Client: The target is S-adenosylmethionine decarboxylase proenzyme from Verrucomicrobiota.

Target sequence: MKTLGYHTLIELCGCDPERLKRVRDVRRWMLEAARLANGTVVRAVFHGFSPWGVSGVVVIAESHLTIHTWPEHGYAAVDVFSCSARLKQAAVREYLRAALGARRVTSLRLRRGPTDDAGPVRVPGPGSPKKPRRGTPRG

Starting binder: GEVYLGFKGFEEELEALKEKAKEVAKKYKNPKYVTQHIAFQALFRALSYGDPLKVIDFIEELFDKSDKLTPEEMFAALRKFFRSQ

The two are predicted to dock like this:
């Protein structure tokens, strides 16, 4: 297996719904999260859906951050992909937890590379509790 | 817990997300909105497989059209873009 990047999936649950609705606010917080993670922003694109919901991406050197919000569920999904171990991914998680008012945050780090085949695949999702997870929070 | 995520390819992931989008759309108040979110999630995942600046240019174009596209048209645009890479 050759690791070309690290992909952290962050589930932010119990968020303040009003903080998930405004494109301007979500964009501002995502840009700040990128800076706190020691990233240099190259480009950012954000879009607000009708009636609500925000999707966005921040491209930084050799890395990117994405967000999707579901205000009606108080939920946001954040992806952090980095080709470098220097990106402070935990800083992204902690900052966005506070900014979005999340009551519960879980995360999972995945290794990504050209051998993206055949191996055991664990893709934790919000609706997959039937996998046997004993005594620990879901990743 | 560290997990290795192996995908067979972006097209296979896109087809799986399309089928999931149909299931999710049946369960939510605004099924078109949910379907569009999933389609954009698939597009953002494409940032990992291609030139991120080309992908983000396409994302901006797609956002400009998003109010006028059906979910099926959205997935068709994603598929066409992916094949042109």
């Amino acid at each position: 297996m050759k690791t070309l990047g690290y992909h952290t999936l962050i589930e932010l649950c119990g968020c303040d719904p009003e903080r998930l609705k405004r494109v301007r606010d979500v964009r501002r917080w995502m840009l700040e999260a990128a800076r706190l993670a020691n990233g240099t922003v190259v480009r950012a694109v954000f879009h607000g859906f009708s009636p609500w919901g925000v999707s966005g991406v921040v491209v930084i050197a050799e890395s990117h951050l994405t967000i999707h919000t579901w205000p009606e569920h108080g939920y946001a999904a954040v992806d952090v992909f980095s080709c470098s171990a220097r990106l402070k991914q935990a800083a992204v998680r902690e900052y966005l937890r506070a900014a979005l008012g999340a009551r519960r945050v879980t995360s999972l780090r995945l290794r990504r590379g050209p051998t993206d085949d055949a191996g055991p695949v664990r893709v934790p999702g919000p609706g997959s509790p039937k996998k046997p997870r004993r005594g620990t929070p879901r990743g | 817990g560290e997990v290795y995520l192996g995908f067979k390819g972006f097209e296979e992931e896109l087809e799986a997300l399309k089928e999931k989008a149909k299931e999710v759309a049946k369960k939510y108040k605004n099924p078109k909105y949910v379907t569009q979110h999933i389609a954009f999630q698939a597009l953002f995942r494409a940032l990992s497989y291609g030139d991120p600046l080309k992908v983000i240019d396409f994302i901006e174009e797609l956002f400009d059209k998003s109010d006028k596209l059906t979910p099926e048209e959205m997935f068709a645009a994603l598929r066409k873009f992916f094949r042109s890479q």

Consultant: All structures and binding outcomes here are computed estimates, and none has been measured.

Client: What do p.Phe44Trp and p.Leu53Ser do to the binder?

Consultant: Together they are predicted to be neutral. The binder settles differently, and its Trp44, in helix 2, keeps the target's Gly56, Val57 and Thr66 but loses Ser55 and His68, so the larger ring appears to add nothing. Binder residue 53 stays peripheral. The starting sequence remains the working design.

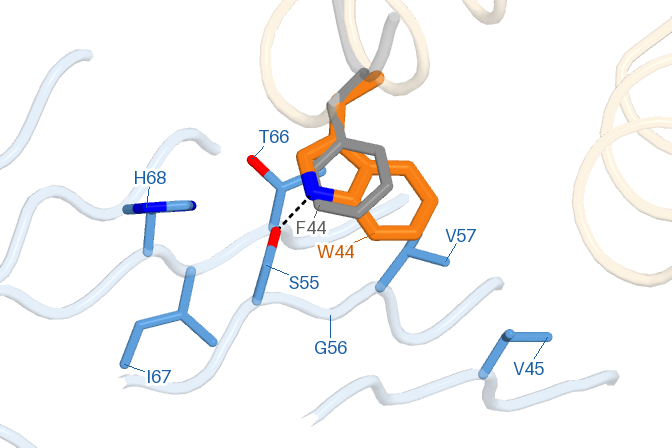
The substitution p.Phe44Trp near target Gly56, Val57 and Thr66, with the old side chain gray, the new one orange and target residues blue. The close-ups each come from a single predicted structure, whose polar contacts are dashed; the text follows the consensus of the predictions, so the two can differ.

Client: What about p.Glu2Asp with p.Phe40Tyr?

Consultant: Computed binding is about level, and neither is kept. The shorter Asp2 loses the salt bridges to target Arg109 and Arg111. As the binder repositions, its ring at 40 trades target Phe49 for His68.

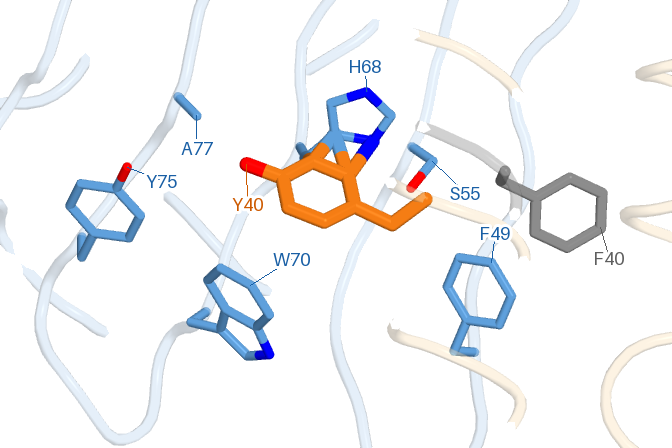
The substitution p.Phe40Tyr with target Phe49, His68 and Trp70.

Client: And p.Val3Ile with p.Ser48Asp?

Consultant: The pair is predicted to be tolerated, without a gain, so it is dropped. Binder residue 3 loses its backbone hydrogen bonds to target Arg109 and Arg111. Meanwhile Asp48, in helix 2, exchanges contact with target Phe81 for a hydrogen bond to His64 and a salt bridge to Arg112. These effects may cancel.

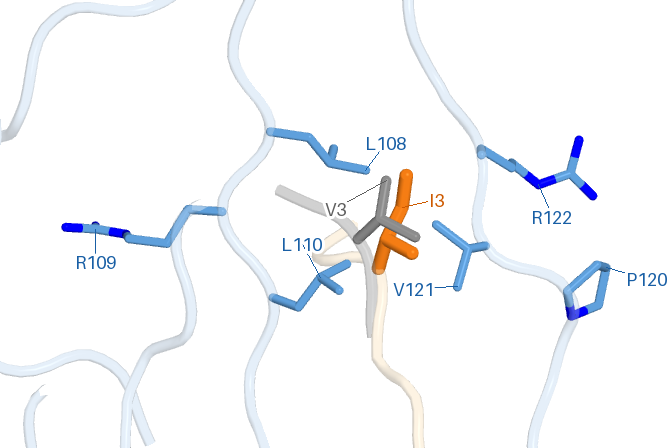
The substitution p.Val3Ile with target Arg109, Leu110 and Arg122.

Client: How do p.Tyr4Ile and p.Phe7Tyr fare?

Consultant: The modelled interaction holds steady, and the working design stands. Binder residue 4 lets go of target Met1, Arg111 and Thr115, and residue 7 leaves Arg112. This suggests that these contacts from the binder's opening loop contribute little.

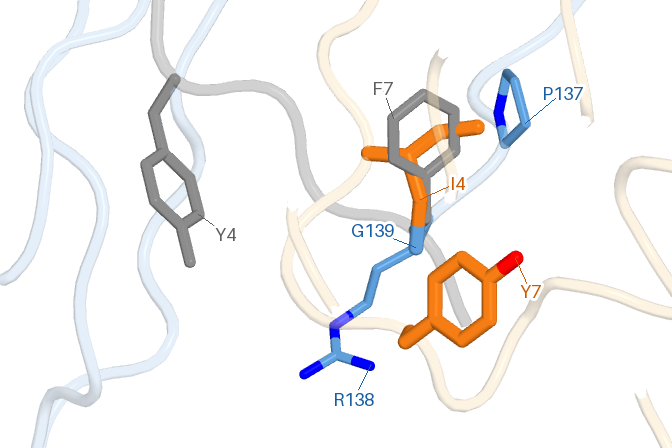
The substitutions p.Tyr4Ile and p.Phe7Tyr with target Pro137, Arg138 and Gly139, the old binder overlaid on the new pose.

Client: Suppose p.Ser48Asp is paired with p.Lys8Tyr?

Consultant: That is predicted to be neutral and is not adopted. Binder Asp48 again engages target His64 and Arg112, while Tyr8 only grazes Ala118. An acid seems to fit here, but a new salt bridge need not be a net gain, perhaps because charged groups must shed water to form it.

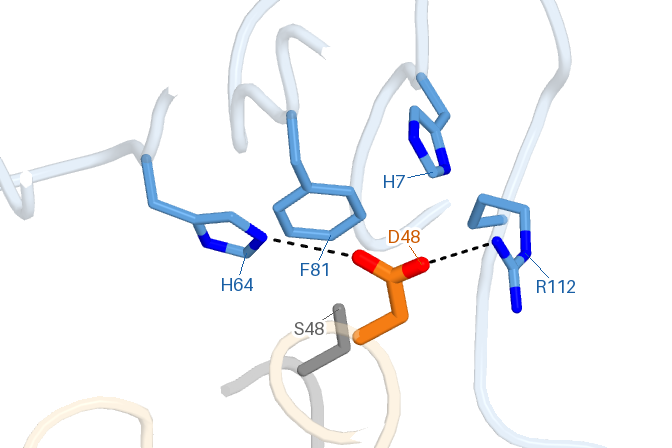
The substitution p.Ser48Asp with target His64, Phe81 and Arg112.

Client: What happens with p.Gly6His and p.Phe7His?

Consultant: Computed binding hardly moves, so both are set aside. In an altered pose, binder His6 just brushes target Gly113, and residue 7 loses Arg112. Once more, the binder's Phe7 looks dispensable.

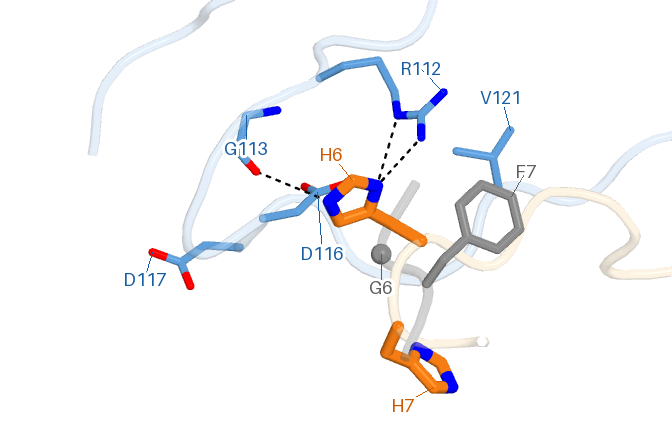
The substitutions p.Gly6His and p.Phe7His with target Arg112, Gly113 and Val121.

Client: And p.Leu53Lys with p.Ser66Asn, in helix 3?

Consultant: These are predicted to be tolerated but no better, leaving the working design unchanged. The binder moves, neither new residue holds a lasting contact, and its Ser66 hydrogen bond to target His47 disappears. That bond is probably not essential.

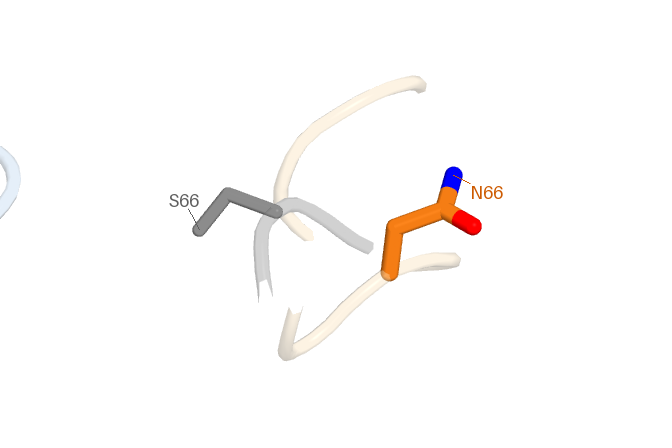
The substitution p.Ser66Asn, with the old binder overlaid on the new pose and no target residue close enough to draw.

Client: What comes of p.Glu2Leu and p.Gln41Met?

Consultant: The modelled interaction is about as strong as before, and neither is retained. Uncharged Leu2 forfeits the salt bridges to target Arg109 and Arg111. In the adjusted pose, the binder's flexible Met41 lies against target Trp70 as well as His68, with no evident net benefit.

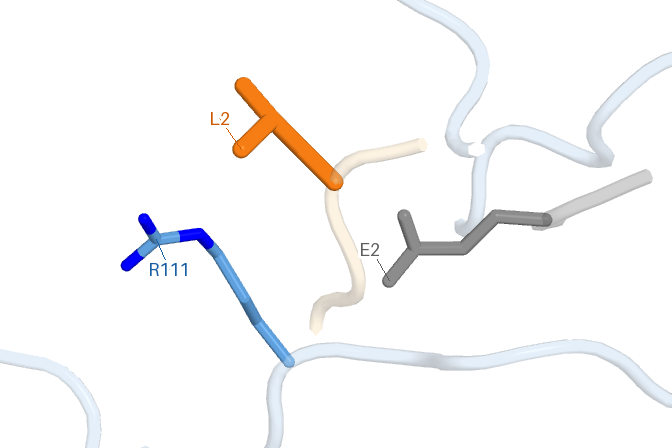
The substitution p.Glu2Leu with target Arg111, the old binder overlaid on the new pose.

Client: How about p.Tyr33Arg with the binder's p.Glu72Asp?

Consultant: Computed binding goes up, and both enter the working design. Like the tyrosine, Arg33 in helix 2 touches target Phe49 and hydrogen-bonds to the Trp52 backbone. It gives up Gly53 and Thr69 but gains Trp70 and a salt bridge to the target's Glu72. Arginine plausibly suits a site offering both aromatic rings and an acid. Binder residue 72 has no lasting contact either way, but the pose also changes, and neither substitution appears alone.

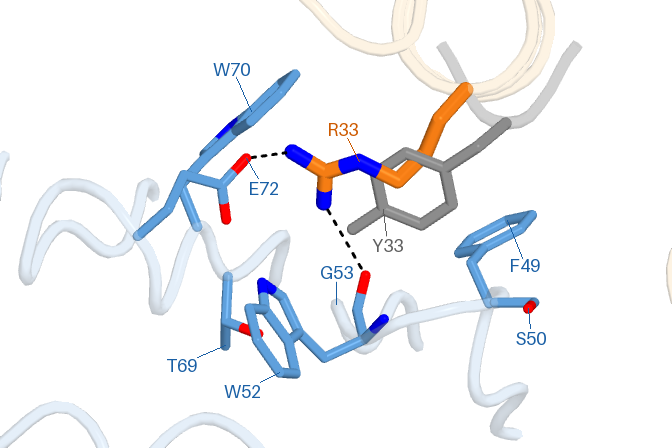
The substitution p.Tyr33Arg with target Phe49, Trp52, Trp70 and Glu72.

Client: What do p.His37Gln and p.Gln41Glu do on that background?

Consultant: They are predicted to be beneficial, and both are carried forward. The binder's His37 rested against target Phe49 and Trp70. With the binder reseated, Gln37 touches Phe49 and His68 and hydrogen-bonds to Ser55, Trp70 and the backbones of Val54 and Thr69. Its amide can both donate and accept, which likely suits this polar patch. Binder Glu41 adds a hydrogen bond to target His68, though it sits near the like-charged Asp79. Credit belongs to the pair.

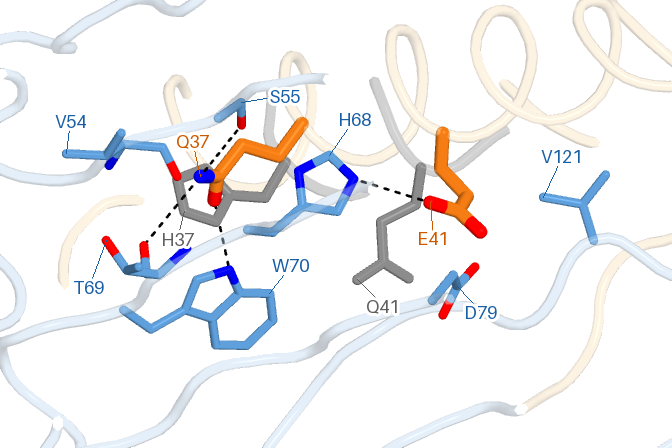
The substitutions p.His37Gln and p.Gln41Glu with target Val54, Ser55, His68, Thr69, Trp70 and Asp79.

Client: And p.Gly9Arg with p.Pro52Gly?

Consultant: The prediction is neutral, so the working design stays put. Neither binder position has a persistent target contact before or after. Binder Tyr49 stops leaning on target Arg112, with no apparent cost.

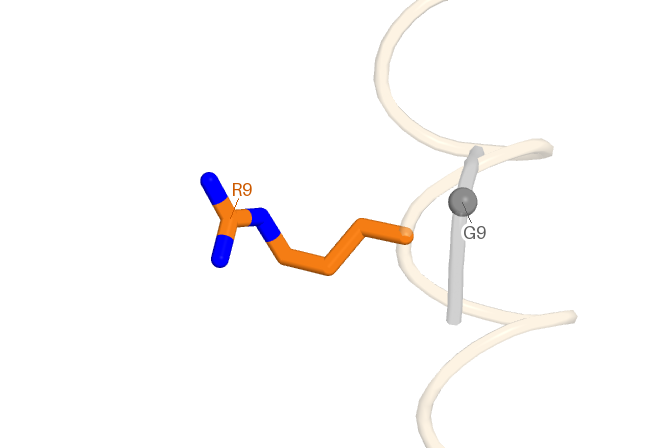
The substitution p.Gly9Arg, with no target residue near enough to draw.

Client: What about p.Gly1Tyr and p.Ile56Trp?

Consultant: The modelled interaction gets much weaker, and both are discarded. The binder's Ile56, in helix 3, nestles against target Arg43, Val45, Val57 and Val59. Tryptophan keeps these and adds Ala44, but neighboring binder Asp57 loses its salt bridge to Arg43, and binder Leu47 leaves Val57. Since binder residue 1 stays clear of the target, excess bulk at 56 is the likelier cause.

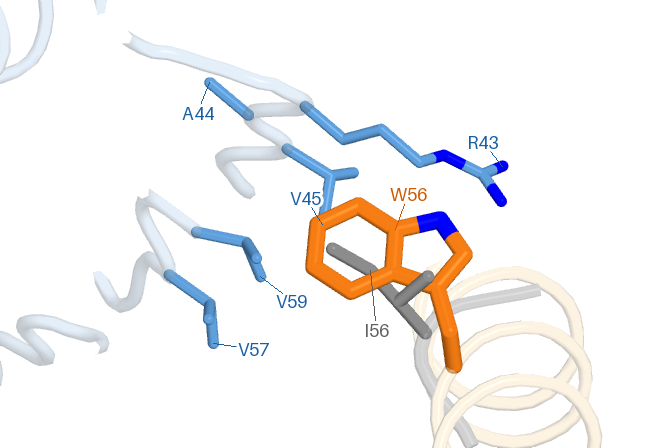
The substitution p.Ile56Trp with target Arg43, Ala44, Val45, Val57 and Val59.

Client: How does p.Pro52Gly do alongside p.Val34Ile?

Consultant: This combination is predicted to be advantageous and becomes the working design. Binder residue 34 meets target Trp70 before and after, and the larger isoleucine may cover the ring better. Elsewhere, binder Leu17 gains target Val121 and binder Arg45 gains Phe81, though some other contacts lapse. Binder Gly52 remains off the interface and was part of a neutral pair earlier, which points toward Ile34 without proving it.

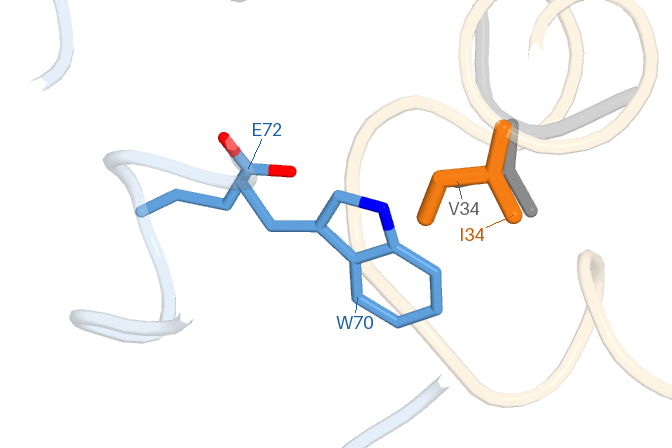
The substitution p.Val34Ile with target Trp70 and Glu72.

Client: And p.Glu12Lys with p.Ile56Ala?

Consultant: Computed binding goes down sharply, so neither stays. Binder residue 12 has no stable contact, while Ala56 only skims the target patch around Arg43 and Val45 that isoleucine covered. Taken with the tryptophan trial, this suggests a need for a medium-sized hydrophobic side chain.

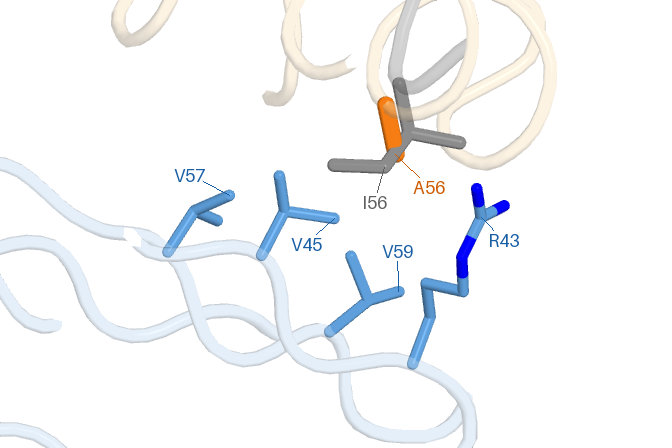
The substitution p.Ile56Ala with target Arg43, Val45, Val57 and Val59.

Client: What is the effect of p.Leu17Tyr and p.Ser48Arg?

Consultant: They are predicted to be strongly deleterious and are left out. Binder residue 17, in helix 1, still touches target Val121. Arg48 reaches target Phe81 but brings bulk and positive charge near Arg112, where aspartate was tolerated. Repulsion is plausible, though the larger Tyr17 could also contribute. Binder Tyr28 and Lys29 also lose contacts with target Trp70, Glu72 and His73.

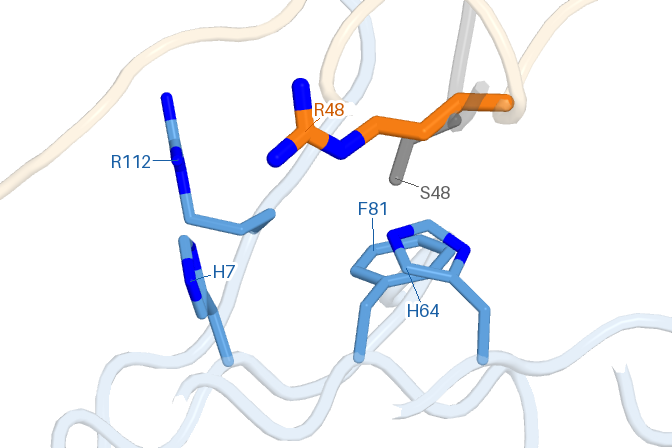
The substitution p.Ser48Arg with target His7, His64, Phe81 and Arg112.

Client: What about p.Glu2Ala with p.Lys20Arg?

Consultant: The modelled interaction gets weaker, and the working design is retained. Binder residue 2 loses target Pro120, and residue 20 its faint touch on Val123. Binder Lys29 and Arg33 also lose contacts around target Trp70 and Glu72. Position 2 accepted changes in the starting design, and the local contacts do not clearly explain this drop.

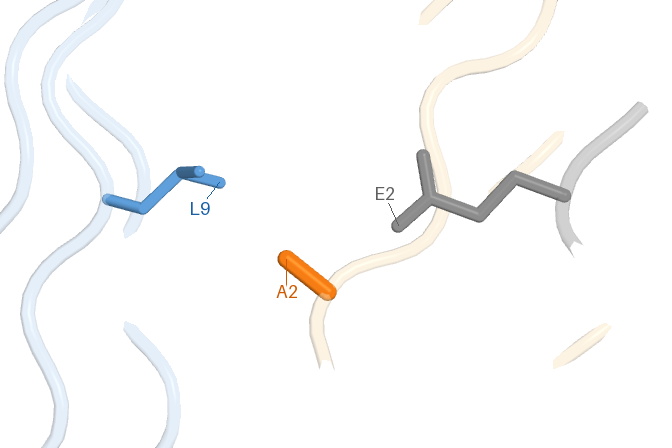
The substitution p.Glu2Ala with target Leu9, the old binder overlaid on the new pose.

Client: And p.Glu41His with p.Asp57Glu?

Consultant: These are predicted to be severely damaging and are not kept. The binder shifts, and its His41 touches target His68 without the glutamate's hydrogen bond or its contact with Val121. Binder Glu57 keeps the negative charge but misses the salt bridge to target Arg43, so length seems to matter. Either loss could be responsible.

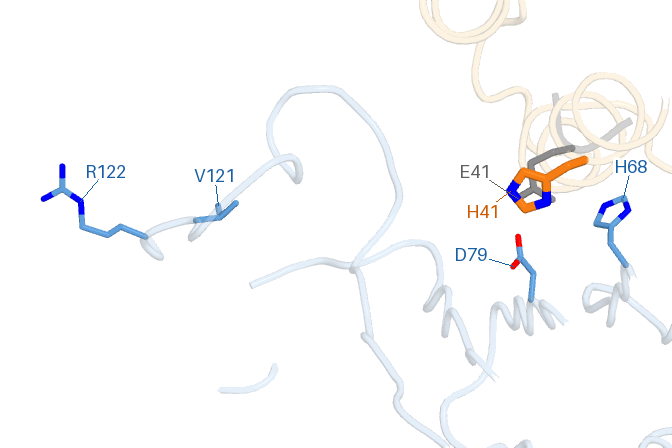
The substitution p.Glu41His with target His68, Asp79 and Val121.

Client: How do p.Glu2Lys and p.Gln37Ser turn out?

Consultant: Computed binding goes down steeply, and both are rejected. The binder cannot be placed reliably, so its new contacts are unknown. Serine is probably too short to reproduce binder Gln37's hydrogen bonds around target Ser55 and Trp70, although the charge reversal at binder position 2 may share the blame.

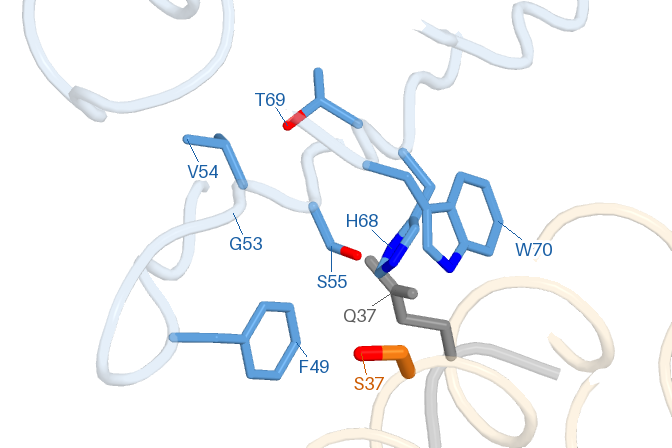
The substitution p.Gln37Ser with target Phe49, Val54, Ser55, His68, Thr69 and Trp70.

Client: Which design is best overall?

Consultant: The one combining p.Tyr33Arg, p.Val34Ile, p.His37Gln, p.Gln41Glu, p.Pro52Gly and p.Glu72Asp. Its predicted binding is far stronger than the starting design's, and its interface is modelled with confidence.

Final binder: GEVYLGFKGFEEELEALKEKAKEVAKKYKNPKRITQQIAFEALFRALSYGDGLKVIDFIEELFDKSDKLTPDEMFAALRKFFRSQ

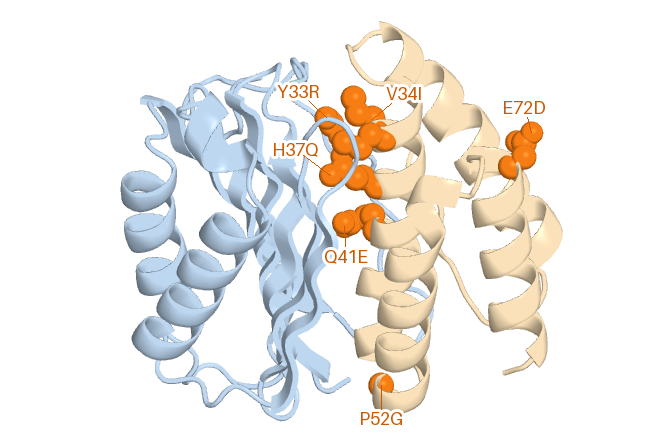
The whole final complex, with the target pale blue, the binder pale orange and side chains that differ from the start as orange spheres.

Client: So what does this target want from a binder?

Consultant: The predictions favor a helix 2 fitted to the target's Phe49, His68 and Trp70, with the caution that every trial paired substitutions. That means a long cation at binder position 33 to reach target Glu72, a branched hydrophobe at 34 against Trp70, a far-reaching amide at 37 and a hydrogen-bond acceptor for His68 at 41. The binder's aromatic residue 44 covers target Gly56, Val57 and Thr66, while its Arg45 and Tyr49 hold the loop around Ala118.

In helix 3, they favor an isoleucine-sized hydrophobe at binder position 56 against target Val45 and Val57, with binder Asp57 and Glu60 pairing with Arg43, and binder Phe63 against Val45 and His47.

They argue against much larger or smaller side chains at binder position 56 and, less certainly, against arginine at 48, serine at 37, histidine at 41 or a longer acid at 57. Changes to the binder's opening loop bring no predicted gain, and extra contacts seem worthwhile only when the central ones survive.